# Antibody substitutions at a helix and loop of a CdiI immunity protein

The binder, an antibody Fv, covered a largely charged helical surface and the adjoining loop of a CdiI immunity protein domain-containing protein from Enterobacterales. All structures were predicted, and every binding outcome was inferred from them rather than measured.

Target sequence: MKRNVFILESLLKVFDANYVVDSDVSLLSGLDVNNKHDLKKACELLLKDEYFSFSDKERNDFISTIDYFLEDKGCEFEDLLGNLSLVFDDDILNNRGFIFNIRDIISSY

Starting Fv: VH: QVQLVQSGAEVKKPGASVKVSCKASGYTFTAYSINWVRQAPGQGLEWMGEIFIPVDLTYYDEKFQGRVTMTRDTSISTAYMELSRLRSDDTAVYYCARMVNGEENALDYWGQGTTVTVSS VL: DIQMTQSPSFLSASVGDRVTITCRASQSIEGWLAWYQQKPEKAPKRLIYKASNLESGVPSRFSGSGSGTEFTLTISSLQPEDFATYYCQQFYTEHLTFGQGTKLEIK

Backbone model:
Amino acid sequence: MKRNVFILESLLKVFDANYVVDSDVSLLSGLDVNNKHDLKKACELLLKDEYFSFSDKERNDFISTIDYFLEDKGCEFEDLLGNLSLVFDDDILNNRGFIFNIRDIISSY
Amino acid sequence: QVQLVQSGAEVKKPGASVKVSCKASGYTFTAYSINWVRQAPGQGLEWMGEIFIPVDLTYYDEKFQGRVTMTRDTSISTAYMELSRLRSDDTAVYYCARMVNGEENALDYWGQGTTVTVSS
Amino acid sequence: DIQMTQSPSFLSASVGDRVTITCRASQSIEGWLAWYQQKPEKAPKRLIYKASNLESGVPSRFSGSGSGTEFTLTISSLQPEDFATYYCQQFYTEHLTFGQGTKLEIK
Repeated sequence: MKRNVFILESLLKVFDANYVVDSDVSLLSGLDVNNKHDLKKACELLLKDEYFSFSDKERNDFISTIDYFLEDKGCEFEDLLGNLSLVFDDDILNNRGFIFNIRDIISSY
Repeated sequence: QVQLVQSGAEVKKPGASVKVSCKASGYTFTAYSINWVRQAPGQGLEWMGEIFIPVDLTYYDEKFQGRVTMTRDTSISTAYMELSRLRSDDTAVYYCARMVNGEENALDYWGQGTTVTVSS
Repeated sequence: DIQMTQSPSFLSASVGDRVTITCRASQSIEGWLAWYQQKPEKAPKRLIYKASNLESGVPSRFSGSGSGTEFTLTISSLQPEDFATYYCQQFYTEHLTFGQGTKLEIK
């Protein structure tokens, strides 16, 4: 069984400059991606509806893929995040923390 | 000038409900959260919950889950907190406060407080 | 939920004293902590945001420090107007817990 970290690009595309619309970007103004509470607000605004447009299998694959790569303590998700032009005002200071927070937020849906 | 103006003092009997209003002015109401914080006589500040105005998302402290409802009416820039099944230990001053997101995360502007007294 | 524990709960001090109040979180909140001052029958006032940033208009004798789980508020030389109750609050998670407060009284 091969796991592919890059499936997470589909999950995170709502925050990518190549896919997000300008009116949605303005909704993120003032939210700090490094604050878990602010990130949860950003996910409610842009991610939740898109997340439920995926199939049950796809949603399960996102969570299991995140969990798989988080168990590798050396995985910093640099190639994944480098493929995205994230629209947050602040730089991500802890890549693993960001991915963990996304996983925690979507699992609560 | 950011301003939060709360409704007046309430006297209630045990078992009743109270609904406190918080009218905002001087800023874009739909861009922020409103938090509710209470303070019993001689006691500390107790966070009750938050309503994130843009999407009507609520977060309640476990202690109040099932008894508190936070709502908003964006047409009149007003937030509401309703607490049901009142007990004598719900006697407190109830504050609304605006939450700033991002680096300045805190409750930056507070209402004047609403005293709710619950007595038999 | 993250528990916030302040110490001391009560402090008696004289004008001119240096005072330190601590706030400890049950889990890391990184730096997402604010400090408030509350005088009797008034709403709280923000002093410090993100652990160490002084709010505009707050006297420079106030300072904050800390990260992770342990935070301090320091008043370097107490003035008569500083006798109040002080609260910390965390802003990292969705349950925005306060510390129990520290009442600072004149000796």

Binder residues carry the prefix H: (heavy chain) or L: (light chain), target residues have none, and numbering is sequential along each chain. Each variant was made from, and compared with, the best design so far, termed the baseline.

## 1. H:Leu57Phe

H:Leu57, in CDR-H2, lay against Glu44. With phenylalanine there, predicted binding was essentially unchanged, and leucine was retained. The ring reached Lys40 as well as Glu44, but touching another flexible, charged side chain apparently added little.

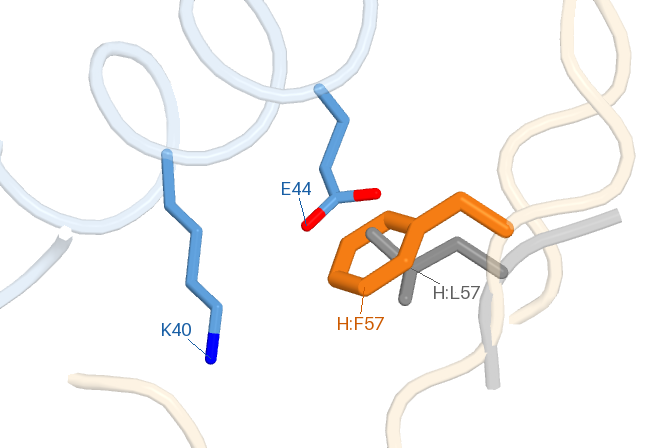
H:Leu57Phe, with the old side chain in gray, the new in orange, and target residues Lys40 and Glu44 in blue. The close-ups each come from a single predicted structure, whose polar contacts are dashed; a bond that most other predictions lack is treated as absent in the text.

## 2. H:Asn105Lys

In CDR-H3, H:Asn105 donated a hydrogen bond to Asp38. The lysine variant ranked higher and became the baseline. Lysine formed a salt bridge with Asp38, lay along Asn35 and His37, and hydrogen-bonded to His37. Its reach and charge probably outweighed any repulsion from nearby Lys41.

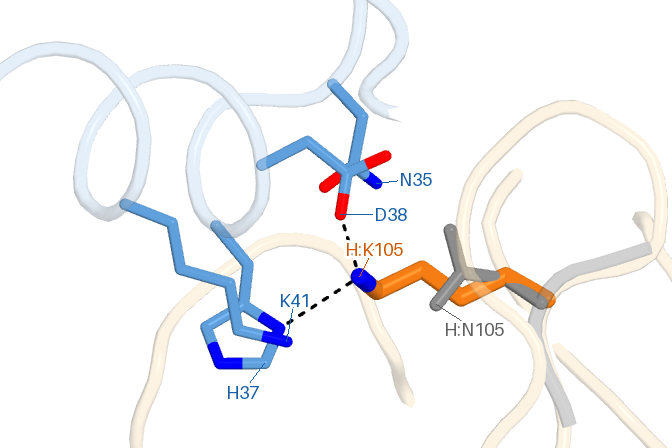
H:Asn105Lys with target Asn35, His37, Asp38 and Lys41.

## 3. H:Val55Asn

H:Val55 of CDR-H2 made a hydrophobic contact with Leu45. The asparagine variant was predicted to bind worse. Asparagine still touched Leu45, presumably a poor partner for a polar amide, while CDR-H3 lost contacts with Gly30, Leu31 and Lys41.

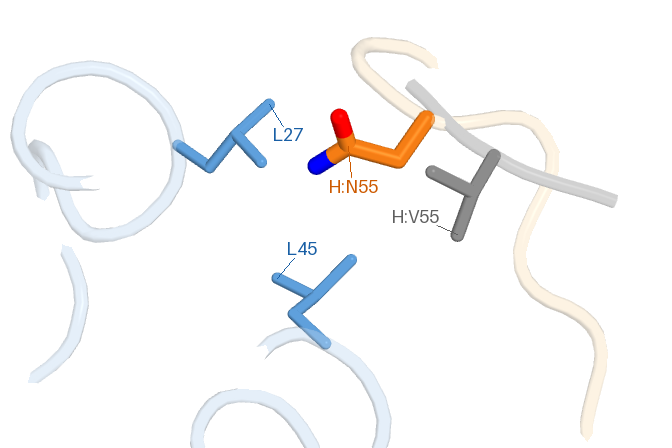
H:Val55Asn with target Leu27 and Leu45.

## 4. H:Asn101Asp

H:Asn101, in CDR-H3, touched Leu31 and Asp38 and hydrogen-bonded to Lys41. Aspartate improved predicted binding and was carried forward. Similar in shape, it preserved the packing and formed a salt bridge with Lys41, which likely more than offset its closeness to the acidic Asp38.

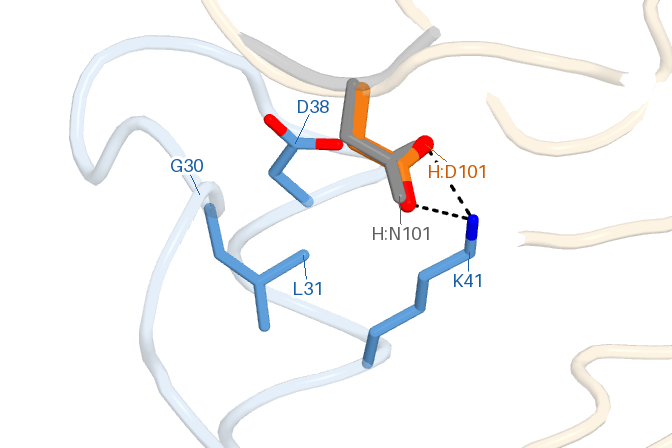
H:Asn101Asp with target Gly30, Leu31, Asp38 and Lys41.

## 5. H:Ser33Ala

H:Ser33 of CDR-H1 also hydrogen-bonded to Lys41. Substituting alanine was expected to reduce affinity. Lacking a hydroxyl, it only grazed Lys41, and H:Met99 lost contact with His37. The missing hydrogen bond was the simplest explanation.

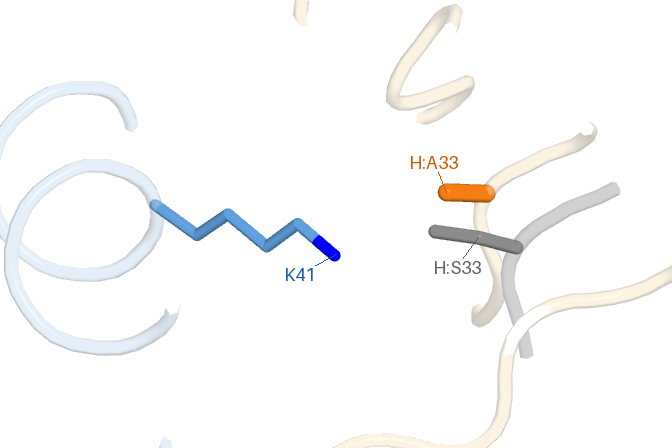
H:Ser33Ala with target Lys41.

## 6. H:Tyr59Arg + H:Glu103Asp

H:Tyr59 (CDR-H2) rested on His37 and Lys40, while H:Glu103 (CDR-H3) sat near the like-charged Asp32 and Asp90. This variant ranked far lower. It could not be placed reliably on the target, so its contacts were unknown. Arginine may have been repelled by Lys40, but neither substitution was tested alone.

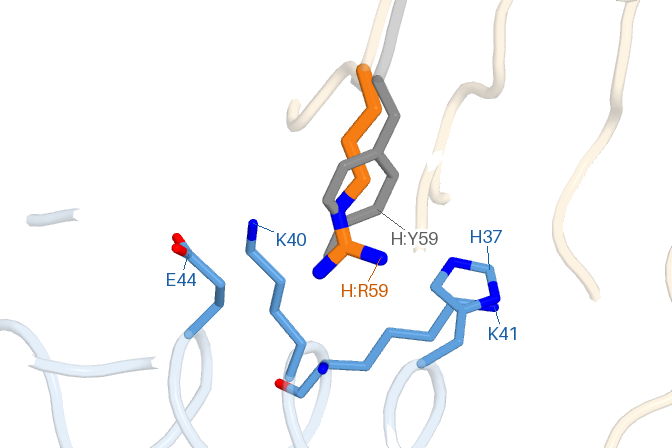
H:Tyr59Arg, laid onto the earlier design's pose, with target His37, Lys40, Lys41 and Glu44.

## 7. H:Glu50Tyr + L:Tyr92Trp

H:Glu50 (CDR-H2) hydrogen-bonded to His37 and formed a salt bridge with Lys41. L:Tyr92 (CDR-L3) touched Asn35 and Lys36 and hydrogen-bonded to the His37 backbone and the target's Asn101. Together, the substitutions reduced predicted binding. H:Tyr50 still met His37 and Lys41 but lacked the salt bridge, and L:Trp92 kept its contacts except the bond to Asn101. Either loss could have been responsible.

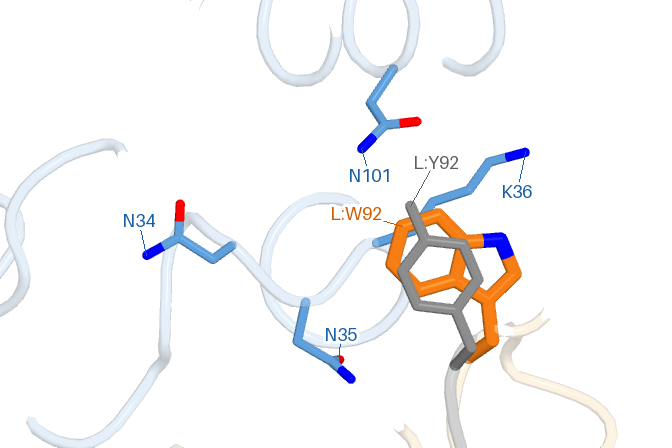
L:Tyr92Trp with target Asn34, Asn35, Lys36 and Asn101.

## 8. H:Tyr59Lys + L:Tyr92Phe

This pair replaced the H:Tyr59 ring on His37 and Lys40 and removed the L:Tyr92 hydroxyl near the target's Asn101. By the model, the variant was far less likely to bind. H:Lys59 found no stable partner, and L:Phe92 kept Lys36 and the His37 backbone bond but lost Asn35 and Asn101. As in variant 6, positive charge near Lys40 was a plausible but unisolated cause.

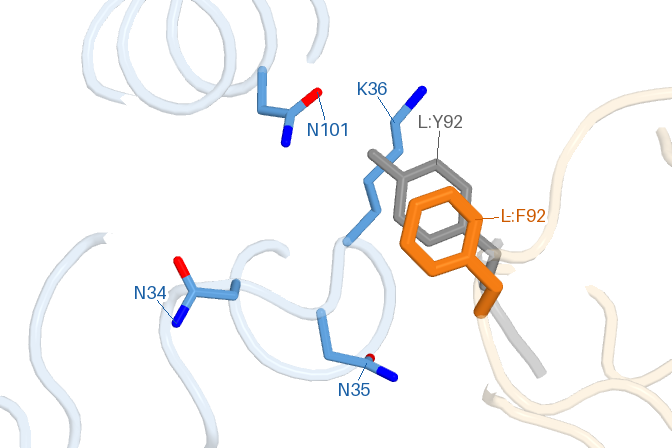
L:Tyr92Phe with target Asn34, Asn35, Lys36 and Asn101.

## 9. H:Ser33Trp

Tryptophan replaced the small serine that hydrogen-bonded to Lys41. Predicted binding was greatly reduced. The indole lay against Lys41 without that bond. Although H:Leu57 gained Leu45, H:Val55, H:Met99 and H:Gly102 lost contacts with Leu45, His37 and Asp38, respectively, suggesting that the bulk displaced neighbouring loops.

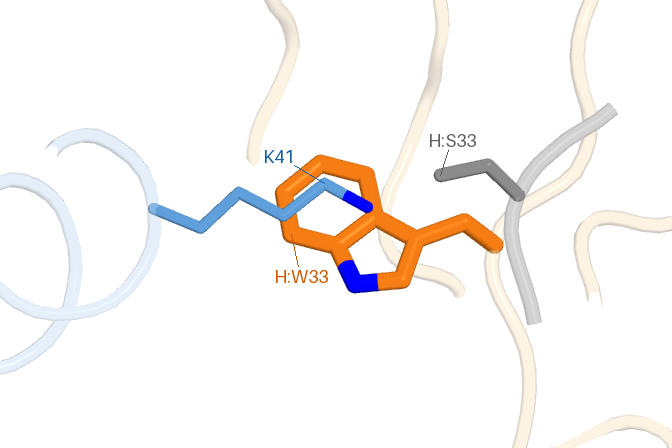
H:Ser33Trp with target Lys41.

## 10. H:Phe52Val

H:Phe52 of CDR-H2 spanned Lys41 and Leu45. The valine variant ranked lower. Valine touched only Lys41, and several contacts shifted elsewhere. It was probably too short to cover residues a helical turn apart.

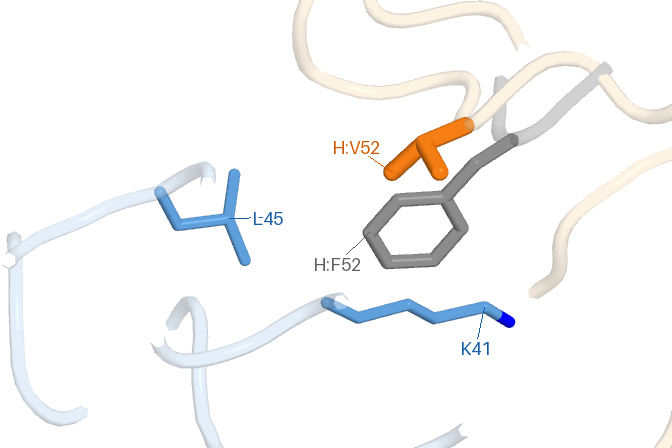
H:Phe52Val with target Lys41 and Leu45.

## 11. H:Gly102Asn

The backbone of H:Gly102, in CDR-H3, hydrogen-bonded to Gly30 and Asp38. With asparagine, the Fv was predicted to bind far worse. Both bonds disappeared, leaving a glancing contact with Gly30, and H:Ser33 lost its bond to Lys41. The loop's close approach may have required the small size or backbone freedom of glycine.

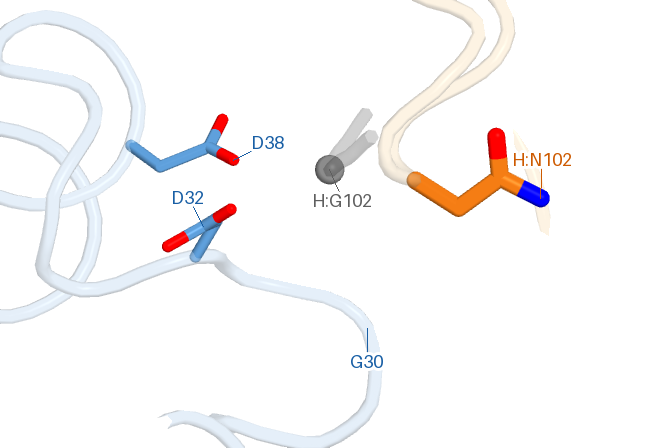
H:Gly102Asn with target Gly30, Asp32 and Asp38.

## 12. H:Phe52Tyr + L:Glu30Tyr

H:Phe52 covered Lys41 and Leu45, whereas L:Glu30 (CDR-L1) merely brushed Asn34. The pair was expected to enhance affinity, and both entered the baseline. H:Tyr52 kept the same partners, L:Tyr30 made no persistent contact, and L:Tyr92 gained a backbone hydrogen bond with Lys36. The substituted residues' own contacts did not explain the gain.

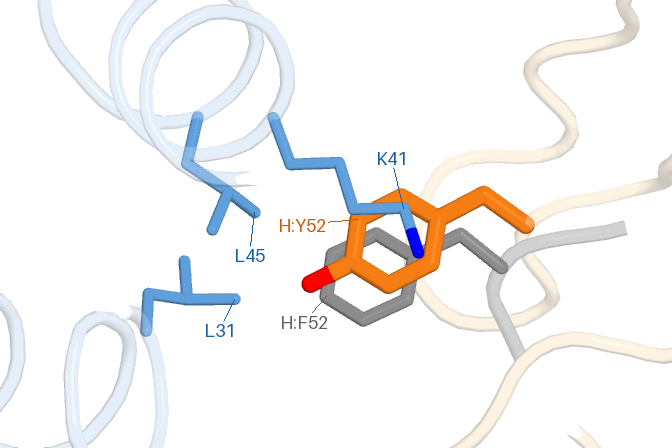
H:Phe52Tyr with target Leu31, Lys41 and Leu45.

## 13. H:Tyr52Phe

H:Tyr52, lying on Lys41 and Leu45, was returned to phenylalanine. Predicted binding stayed about the same, so the baseline kept tyrosine. Phenylalanine touched the same residues, implying that the hydroxyl was dispensable and that the preceding gain owed more to L:Glu30Tyr, for reasons that remained unclear.

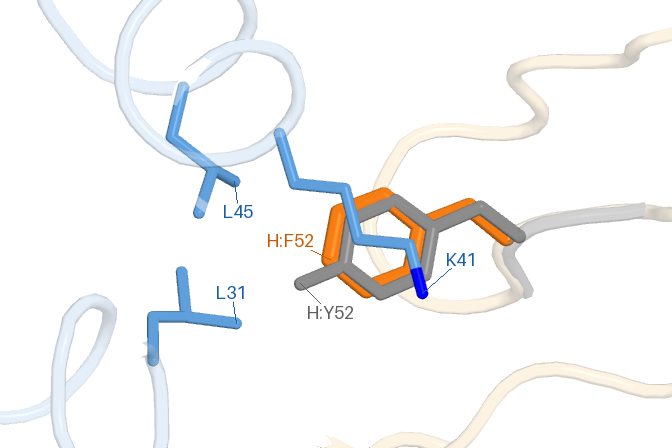
H:Tyr52Phe with target Leu31, Lys41 and Leu45.

## 14. H:Lys105Asn

H:Lys105 engaged Asn35, His37 and Asp38. With asparagine restored, the variant ranked far below the baseline. Only a hydrogen bond to Asp38 remained at this position, and L:Glu94 lost His37. This agreed with variant 2 in suggesting that lysine's length and charge mattered.

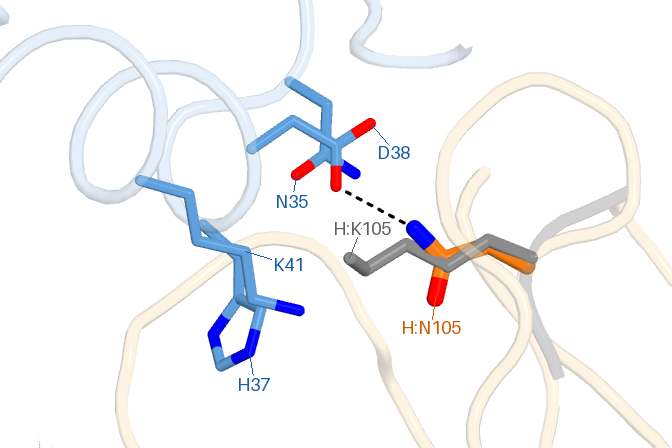
H:Lys105Asn with target Asn35, His37, Asp38 and Lys41.

## 15. H:Asp101Ser

H:Asp101 touched Leu31 and formed a salt bridge with Lys41. Serine made the Fv less likely to bind, by the model. It scarcely reached Gly30, while H:Gly102 lost its backbone bonds and H:Tyr52 lost Leu45. Aspartate therefore seemed to position the loop as well as supply charge.

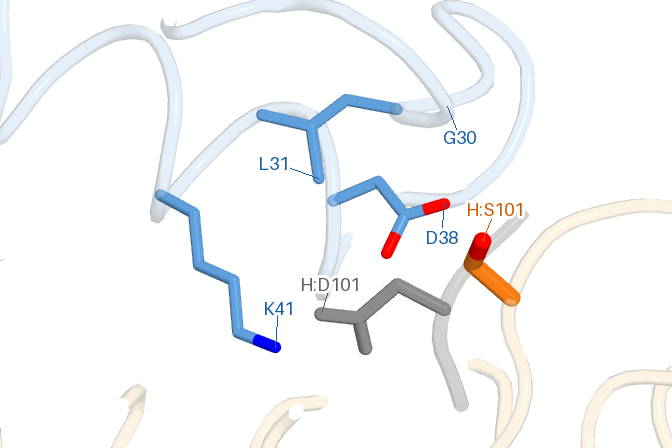
H:Asp101Ser with target Gly30, Leu31, Asp38 and Lys41.

## 16. L:Trp32Gln

L:Trp32 of CDR-L1 lay across Asp32 and Asn35. Glutamine reduced predicted binding. It touched and hydrogen-bonded to Asn35, and L:Lys50 gained a salt bridge with Asp32, but these polar contacts apparently could not replace the broad indole surface.

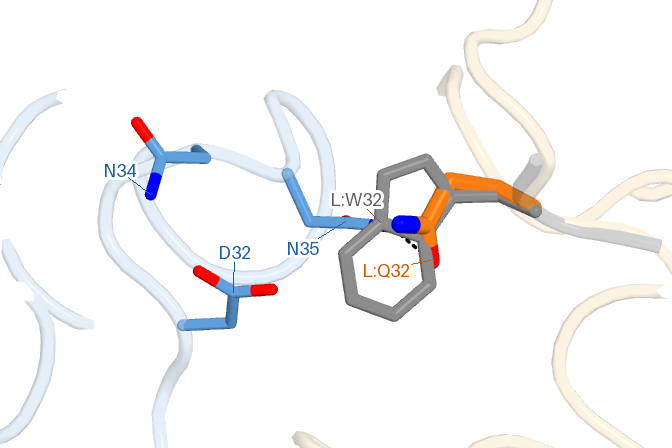
L:Trp32Gln with target Asp32, Asn34 and Asn35.

## The final design and the target's preferences

The best design was variant 12, which carried H:Phe52Tyr + H:Asn101Asp + H:Asn105Lys + L:Glu30Tyr. It ranked far higher than the start, with a confidently predicted interface.

Final Fv: VH: QVQLVQSGAEVKKPGASVKVSCKASGYTFTAYSINWVRQAPGQGLEWMGEIYIPVDLTYYDEKFQGRVTMTRDTSISTAYMELSRLRSDDTAVYYCARMVDGEEKALDYWGQGTTVTVSS VL: DIQMTQSPSFLSASVGDRVTITCRASQSIYGWLAWYQQKPEKAPKRLIYKASNLESGVPSRFSGSGSGTEFTLTISSLQPEDFATYYCQQFYTEHLTFGQGTKLEIK

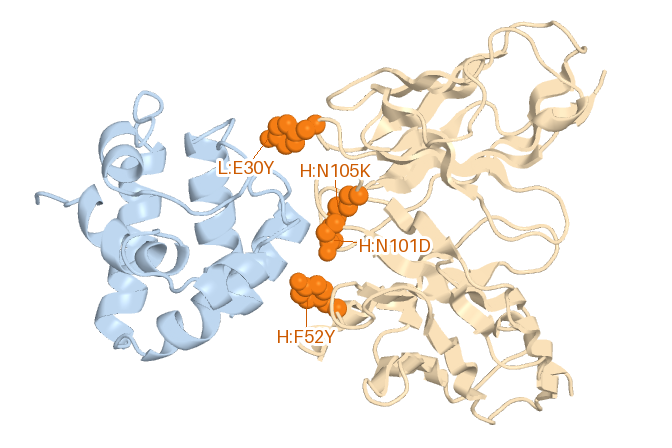
The final complex, with the target in pale blue, the binder in pale orange, and side chains differing from the start as orange spheres.

The predictions favored complementary charges in CDR-H3: H:Lys105 facing Asp38 and H:Asp101 facing Lys41, with H:Gly102 allowing close backbone hydrogen bonding. Around Lys41 and Leu45 they favored a small hydroxyl side chain at H:33, phenylalanine or tyrosine at H:52, and nonpolar valine at H:55, while H:57 accepted leucine or phenylalanine. In the light chain they favored tryptophan at L:32 and, on indirect evidence, tyrosine over glutamate at L:30. Keeping H:Glu50, H:Tyr59 and L:Tyr92 was also favored, although these were changed only in pairs.

The predictions weighed against bulk at H:33 or H:102, smaller replacements for the rings at H:52 and L:32, and, less certainly, positive charge at H:59 beside Lys40.